# Minibinder design against a DUF211 domain-containing protein

The target is a DUF211 domain-containing protein from Nitrososphaerota.

Target sequence: MPEGSKIAISKIVFDILKPHIPPLVDFVTEIASVSGLEKVDATIVEVDADTDTVKLVVEGNDINLEKLKEVIKKTGAVIHSIDQVVAVKR

Starting binder sequence: NAFSEEELEELRLEAEDLFDFHVPGLDKITPDSVFYEDVSQKGDEATVYIELSYIDESEDSGRLYYVYKSGRFRFKADGSVKPILSAVLEFIPQ

A model of the two together, with the target as the first chain:
């Protein structure tokens, strides 16, 4: 059964296309509100005219991927890809 | 080197503006903050590096967390700039 599963997500890496606003630190802070997160690490790797290309690494315990996607999208960012997911057995 | 001391100072100020645009907080530095800035050049490229870190508190949980902000700004003689910026938030273990 998915509920009560022994498999929990501990790390996710996203490739994100982010509007310039909100600032990167506010973006990170809003993402950090998702329960289970212990570290949020965002790097703007390219600044374009209208957008920033961001590598986002989140780490934590039993990360809710769907809630995290919801929060990211609420900021106006587009998830280009999920490049890594790490799952551990509890 | 392509940049005079005066030009490097102008680039430093431009880098601070870019940093504050992406990772604001330079105007709110306190004695507890750790701030570092370096300006260097080699040939026709100047690099400004800015780093700011501090501890803050989550309003929702009361947990303390580290904030690390950094920016590296490569300015070329043709007037272009290539920035790389980072913001890291890490909760302090309870």
């Amino acid at each position: 059964m998915p509920e009560g599963s022994k498999i929990a997500i501990s790390k996710i890496v996203f490739d994100i296309l982010k509007p310039h606003i909100p600032p990167l630190v506010d973006f990170v802070t809003e993402i950090a509100s998702v329960s289970g997160l212990e570290k949020v690490d965002a790097t703007i790797v390219e600044v374009d005219a209208d957008t920033d290309t961001v590598k986002l690494v989140v780490e934590g315990n039993d990360i809710n991927l769907e809630k995290l996607k919801e929060v990211i999208k609420k900021t106006g960012a587009v998830i280009h890809s999920i490049d890594q997911v790490v799952a551990v057995k509890r | 080197n392509a940049f005079s001391e005066e030009e490097l100072e102008e680039l430093r100020l431009e880098a601070e503006d870019l940093f504050d645009f992406h990772v604001p907080g330079l105007d709110k530095i306190t004695p507890d903050s750790v701030f570092y800035e370096d300006v260097s050049q080699k040939g026709d490229e100047a690099t400004v590096y800015i780093e700011l870190s501090y501890i803050d508190e989550s309003e929702d949980s009361g947990r303390l967390y580290y904030v690390y902000k950094s920016g590296r700004f490569r300015f070329k003689a043709d007037g272009s700039v290539k920035p790389i910026l980072s913001a890291v938030l890490e909760f302090i273990p309870q």

All structures and binding outcomes here are computed predictions, not laboratory measurements.

Candidate 1. Carrying R63S+E90D, the binder is predicted to bind far more weakly than the starting design, which remains the reference. In the reference, R63 on binder strand 3 forms a salt bridge with target E38, and E90 on strand 4 rests against target K39. Serine removes a charge and aspartate shortens a side chain, but the complex is too uncertainly modelled to show which matters.

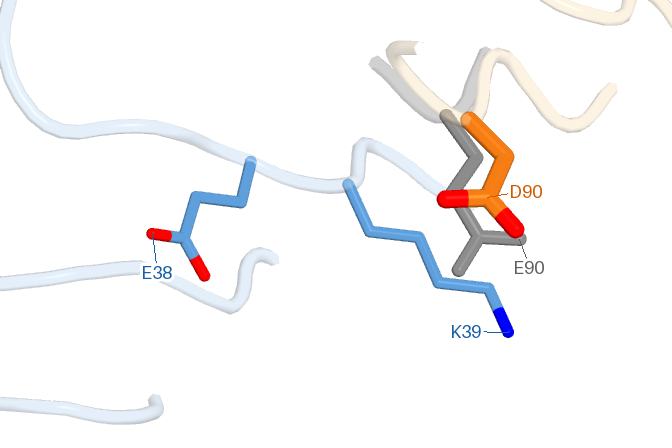
E90D beside target E38 and K39, with the old side chain gray, the new one orange and target residues blue. Throughout, dashed lines are the polar contacts of just the one model drawn; only those that persist from model to model count as bonds in the text.

Candidate 2. I29A+S86R brings a predicted gain in binding. Binder loop position 29 makes no consistent target contact before or after. On strand 4, S86 hydrogen-bonds to the backbone of target A42, whereas R86 forms a salt bridge with target D41. This charge pairing is the likelier cause, although neither substitution is tested alone. The candidate becomes the reference.

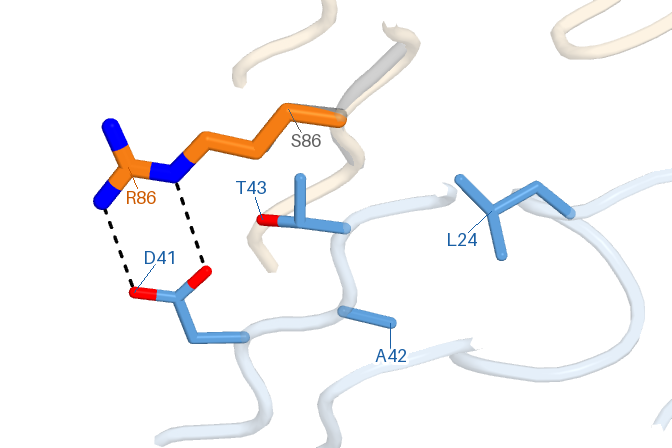
S86R with target L24, D41, A42 and T43.

Candidate 3. The L89F+F91Q variant should bind much less tightly than the reference and is dropped. On strand 4, L89 lies against target helix residues V28, T29 and A32, while F89 meets V25 and V28. Q91 keeps F91's contact with target E38 but loses A32. Backbone hydrogen bonds to target V40 and E38 survive, but the R63 salt bridge disappears. Uncovering A32 may contribute to the loss.

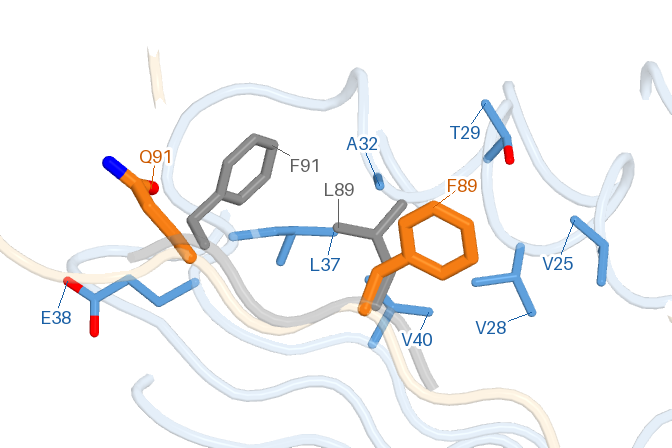
L89F+F91Q with target V25, V28, T29, A32, L37, E38 and V40.

Candidate 4. Modelled with the target, V88I+L89K appears to be a far weaker binder and is not kept. I88, like V88, contacts target K39 and D41. K89 hydrogen-bonds to target T29, but neither it nor binder F91 now reaches target A32. A charge in this largely nonpolar patch plausibly costs more than the hydrogen bond returns.

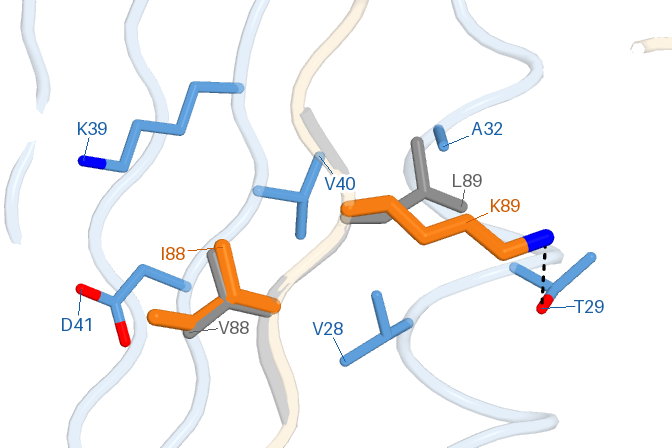
V88I+L89K with target V28, T29, A32, K39, V40 and D41.

Candidate 5. Once H22F+E90I is made, the binder is expected to grip much more loosely, so the reference stands. H22, in binder helix 1, contacts target I44 and V47 and makes a backbone hydrogen bond with target L24. F22 retains only V47. I90 still touches target K39 but no longer offers an opposite charge. Either change could be responsible.

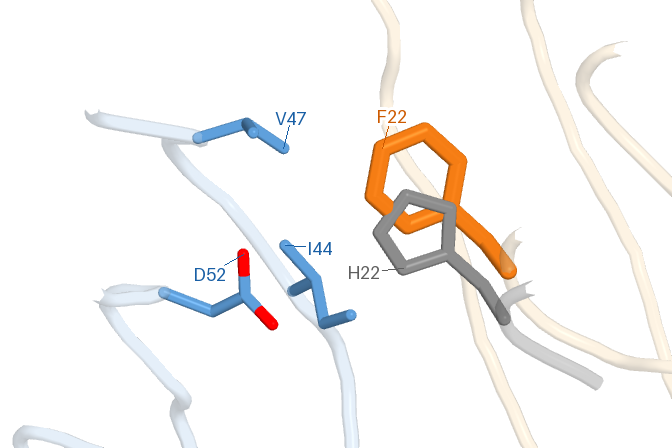
H22F with target I44, V47 and D52.

Candidate 6. With R86K+A87G, predicted binding is severely impaired, and the pair is discarded. K86 preserves the salt bridge to target D41 and adds a hydrogen bond to target T43. G87 keeps the backbone bond to target A42 but loses alanine's contacts with target L24 and V25. Glycine may leave a gap and make the strand more flexible.

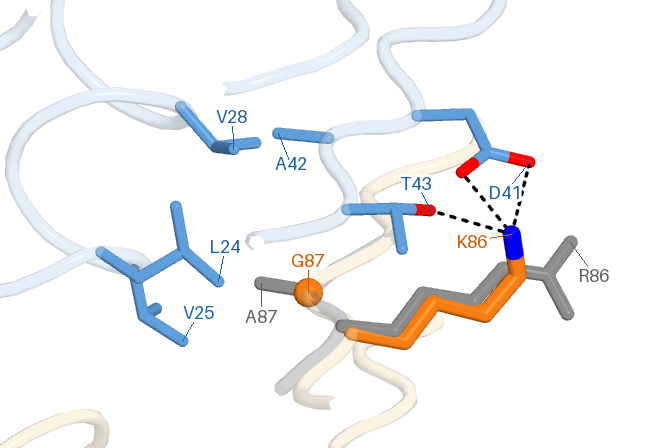
R86K+A87G with target L24, V25, V28, D41, A42 and T43.

Candidate 7. L85F+F91E causes a large predicted loss of binding and is set aside. On strand 4, F85 keeps leucine's packing and backbone bond with target I44. E91 puts an acid beside target E38, the R63 salt bridge vanishes, and binder positions 89 and 91 both lose target A32. Charge repulsion and poorer nonpolar packing are plausible causes.

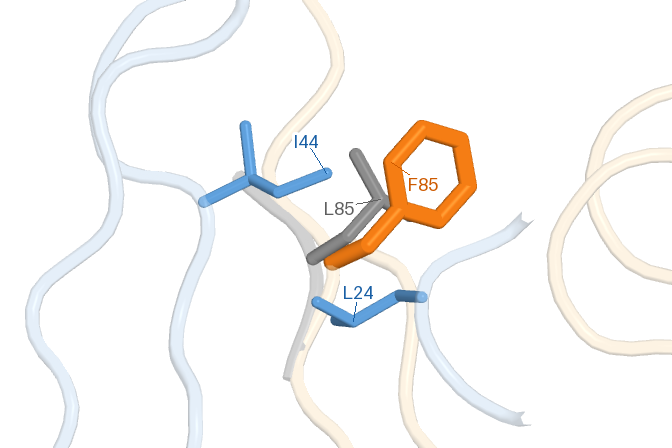
L85F with target L24 and I44.

Candidate 8. The F21P+F91I variant should bind far less tightly, leaving the reference in place. F21, in helix 1, grazes target H20 and P23, whereas P21 makes no lasting contact. Binder H22 loses its backbone bond to target L24, and binder V23 and P24 lose their packing on target L24 and P23, suggesting that proline distorts this segment. I91 also gives up target A32, though binder R86 gains contact with target T43.

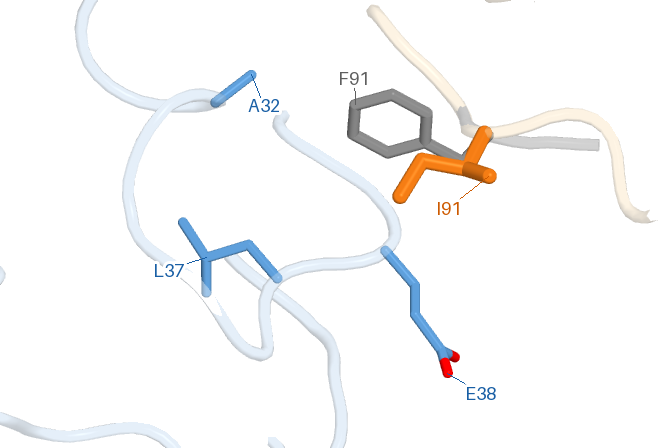
F91I with target A32, L37 and E38.

Candidate 9. In the modelled complex, R86K+A87N appears weaker than the reference and is not adopted. K86 again pairs with target D41 and T43. N87 contacts target L24 and V28 instead of L24 and V25, and binder L89 loses target T29. Only position 87 differs from candidate 6, so asparagine is better tolerated than glycine here, perhaps because it preserves some packing.

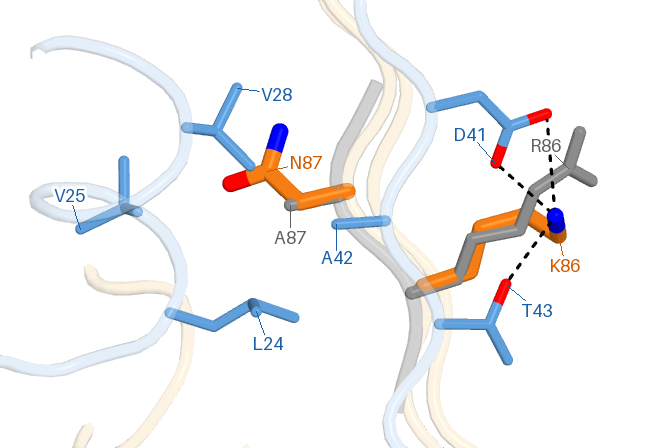
R86K+A87N with target L24, V25, V28, D41, A42 and T43.

Candidate 10. Once F21K+P24G is made, the binder is predicted to grip more tightly, and it becomes the reference. K21 only brushes target P23. Loop residue P24 rests on target P23, whereas G24 lightly touches P23 and V25. Binder V23 trades packing on target L24 for backbone hydrogen bonds with L24 and V25, binder H22 gains target H20, and binder L89 loses target V28. Glycine's flexibility may permit the new bonds, but the substitutions are not separated.

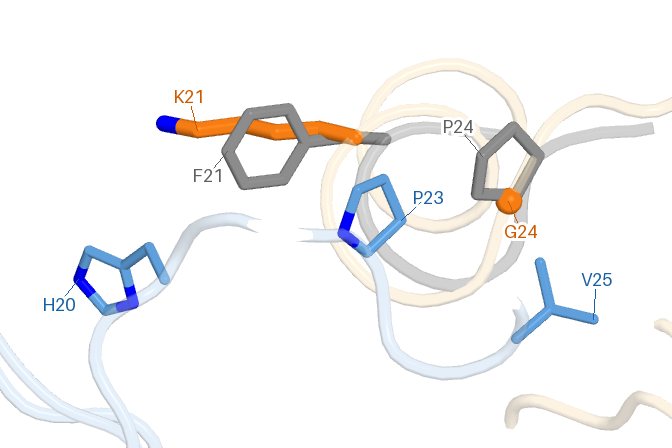
F21K+P24G with target H20, P23 and V25.

Candidate 11. Carrying F35Y+D60E, the binder is essentially unchanged in predicted binding, and the reference stays. Position 35, on binder strand 1, has no regular target contact with either ring. In a binder loop, the longer E60 just reaches target S33. Both substitutions are conservative and peripheral, which fits the outcome.

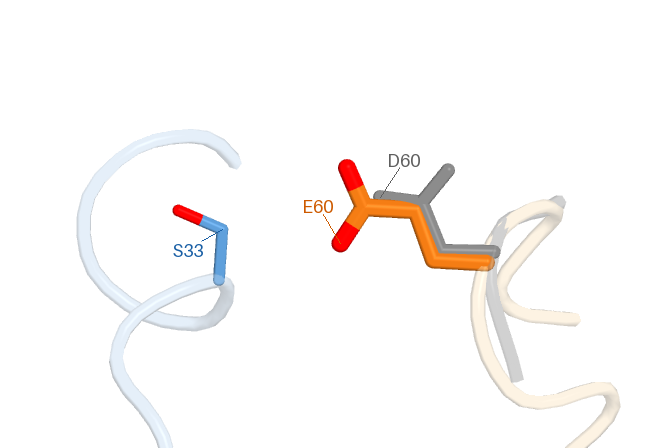
D60E with target S33.

Candidate 12. P83R+L89Y produces a large predicted drop in binding and is not retained. R83, on strand 4, contacts target V47 as proline does, but brings a charge to a nonpolar partner. Y89 adds target V28 to leucine's contacts, while binder F91 loses target A32. The bulky ring may crowd F91.

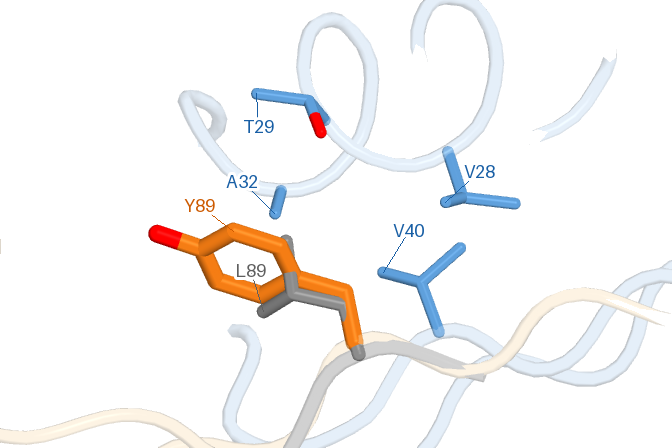
L89Y with target V28, T29, A32 and V40.

Candidate 13. The R86M+F91I variant should bind much more weakly and is discarded. Uncharged M86 only skims target L24, D41, A42 and T43. I91 exchanges target A32 for L37, and binder L89 regains target V28. The salt bridges to target D41 and E38 both disappear, which probably outweighs the new packing.

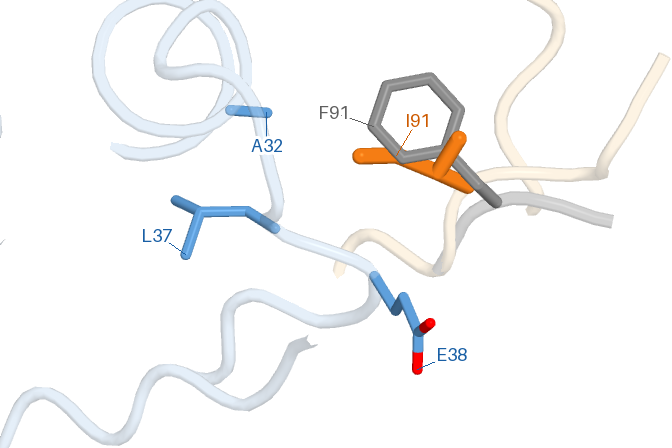
F91I with target A32, L37 and E38.

Candidate 14. Modelled with the target, R86V+A87H looks far weaker and is dropped. No reliable binding geometry emerges, so explanations are tentative. Valine cannot replace arginine's salt bridge to target D41, and histidine may be too large for alanine's place against target L24 and V28.

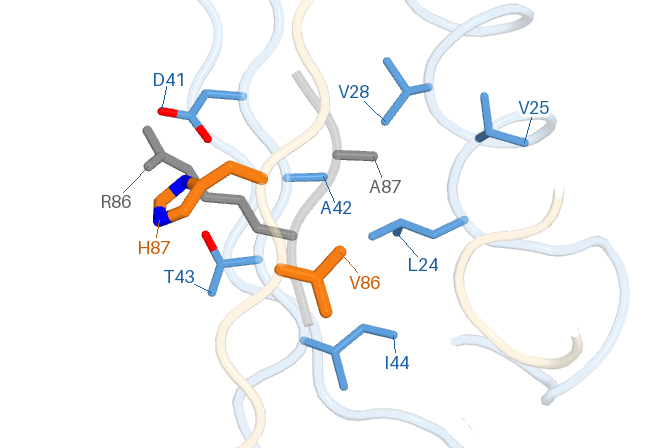
R86V+A87H with target L24, V25, V28, D41, A42, T43 and I44.

Candidate 15. Once A87V+V88Q is made, the binder is expected to grip about as tightly as the reference, which is retained. V87 adds target V25 to alanine's contacts, Q88 still lies against target K39 and D41, and binder L89 exchanges target T29 for V28. Both positions seem to accommodate these changes, though opposing effects could cancel.

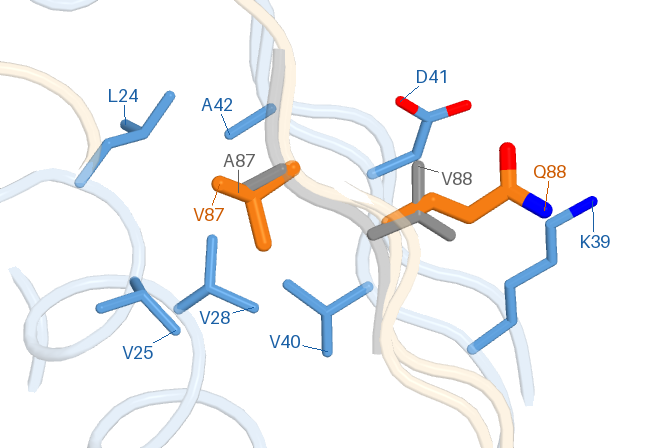
A87V+V88Q with target L24, V25, V28, K39, V40, D41 and A42.

Candidate 16. Carrying L89M+E90Y, the binder is impaired in predicted binding, and the reference holds. M89 keeps leucine's contacts and adds target V28, while Y90 still touches target K39. The contacts do not explain the decline, although losing the negative charge near K39 may matter.

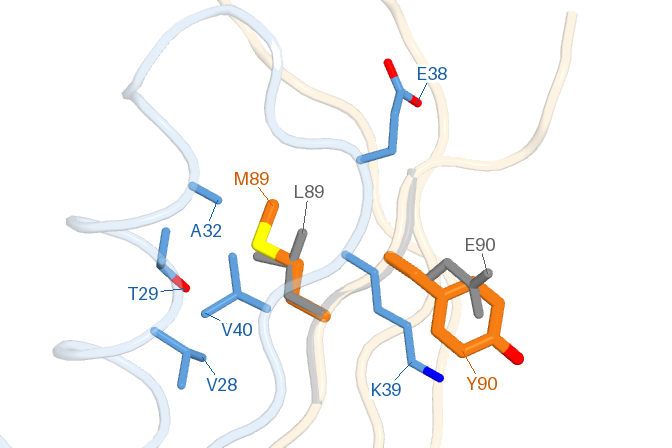
L89M+E90Y with target V28, T29, A32, E38, K39 and V40.

The best design is candidate 10, which carries F21K+P24G+I29A+S86R. It is predicted to bind far better than the starting design, with a confidently modelled interface.

Final binder sequence: NAFSEEELEELRLEAEDLFDKHVGGLDKATPDSVFYEDVSQKGDEATVYIELSYIDESEDSGRLYYVYKSGRFRFKADGSVKPILRAVLEFIPQ

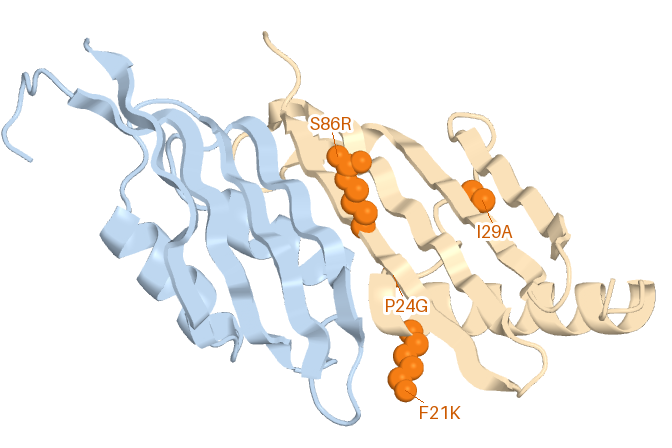
The final complex, with the target pale blue, the binder pale orange and side chains that differ from the start shown as orange spheres.

The predictions favor a binder strand that pairs with the target's strand, with binder positions 85, 87, 89 and 91 making backbone hydrogen bonds to target I44, A42, V40 and E38. Nonpolar side chains suit these positions: L85 against target I44, alanine or possibly valine at 87 against L24 and V28, and L89 and F91 covering A32. Binder P83, I84 and K69 add packing on target V47, V45 and V25.

Complementary charges are also favored, with binder R63 at target E38, R86 at D41 and E90 near K39, while position 88 appears more permissive. At the end of helix 1, the preferred arrangement keeps H22, has lysine at 21 and glycine at 24, and lets the backbone of binder residues 22 and 23 bond to target L24 and V25.

Because substitutions are tested in pairs, individual preferences are inferences. The predictions argue against removing those charges, replacing H22 or F91, placing an aromatic or charged residue at 89, using glycine or a bulky or polar residue at 87, and putting proline at 21.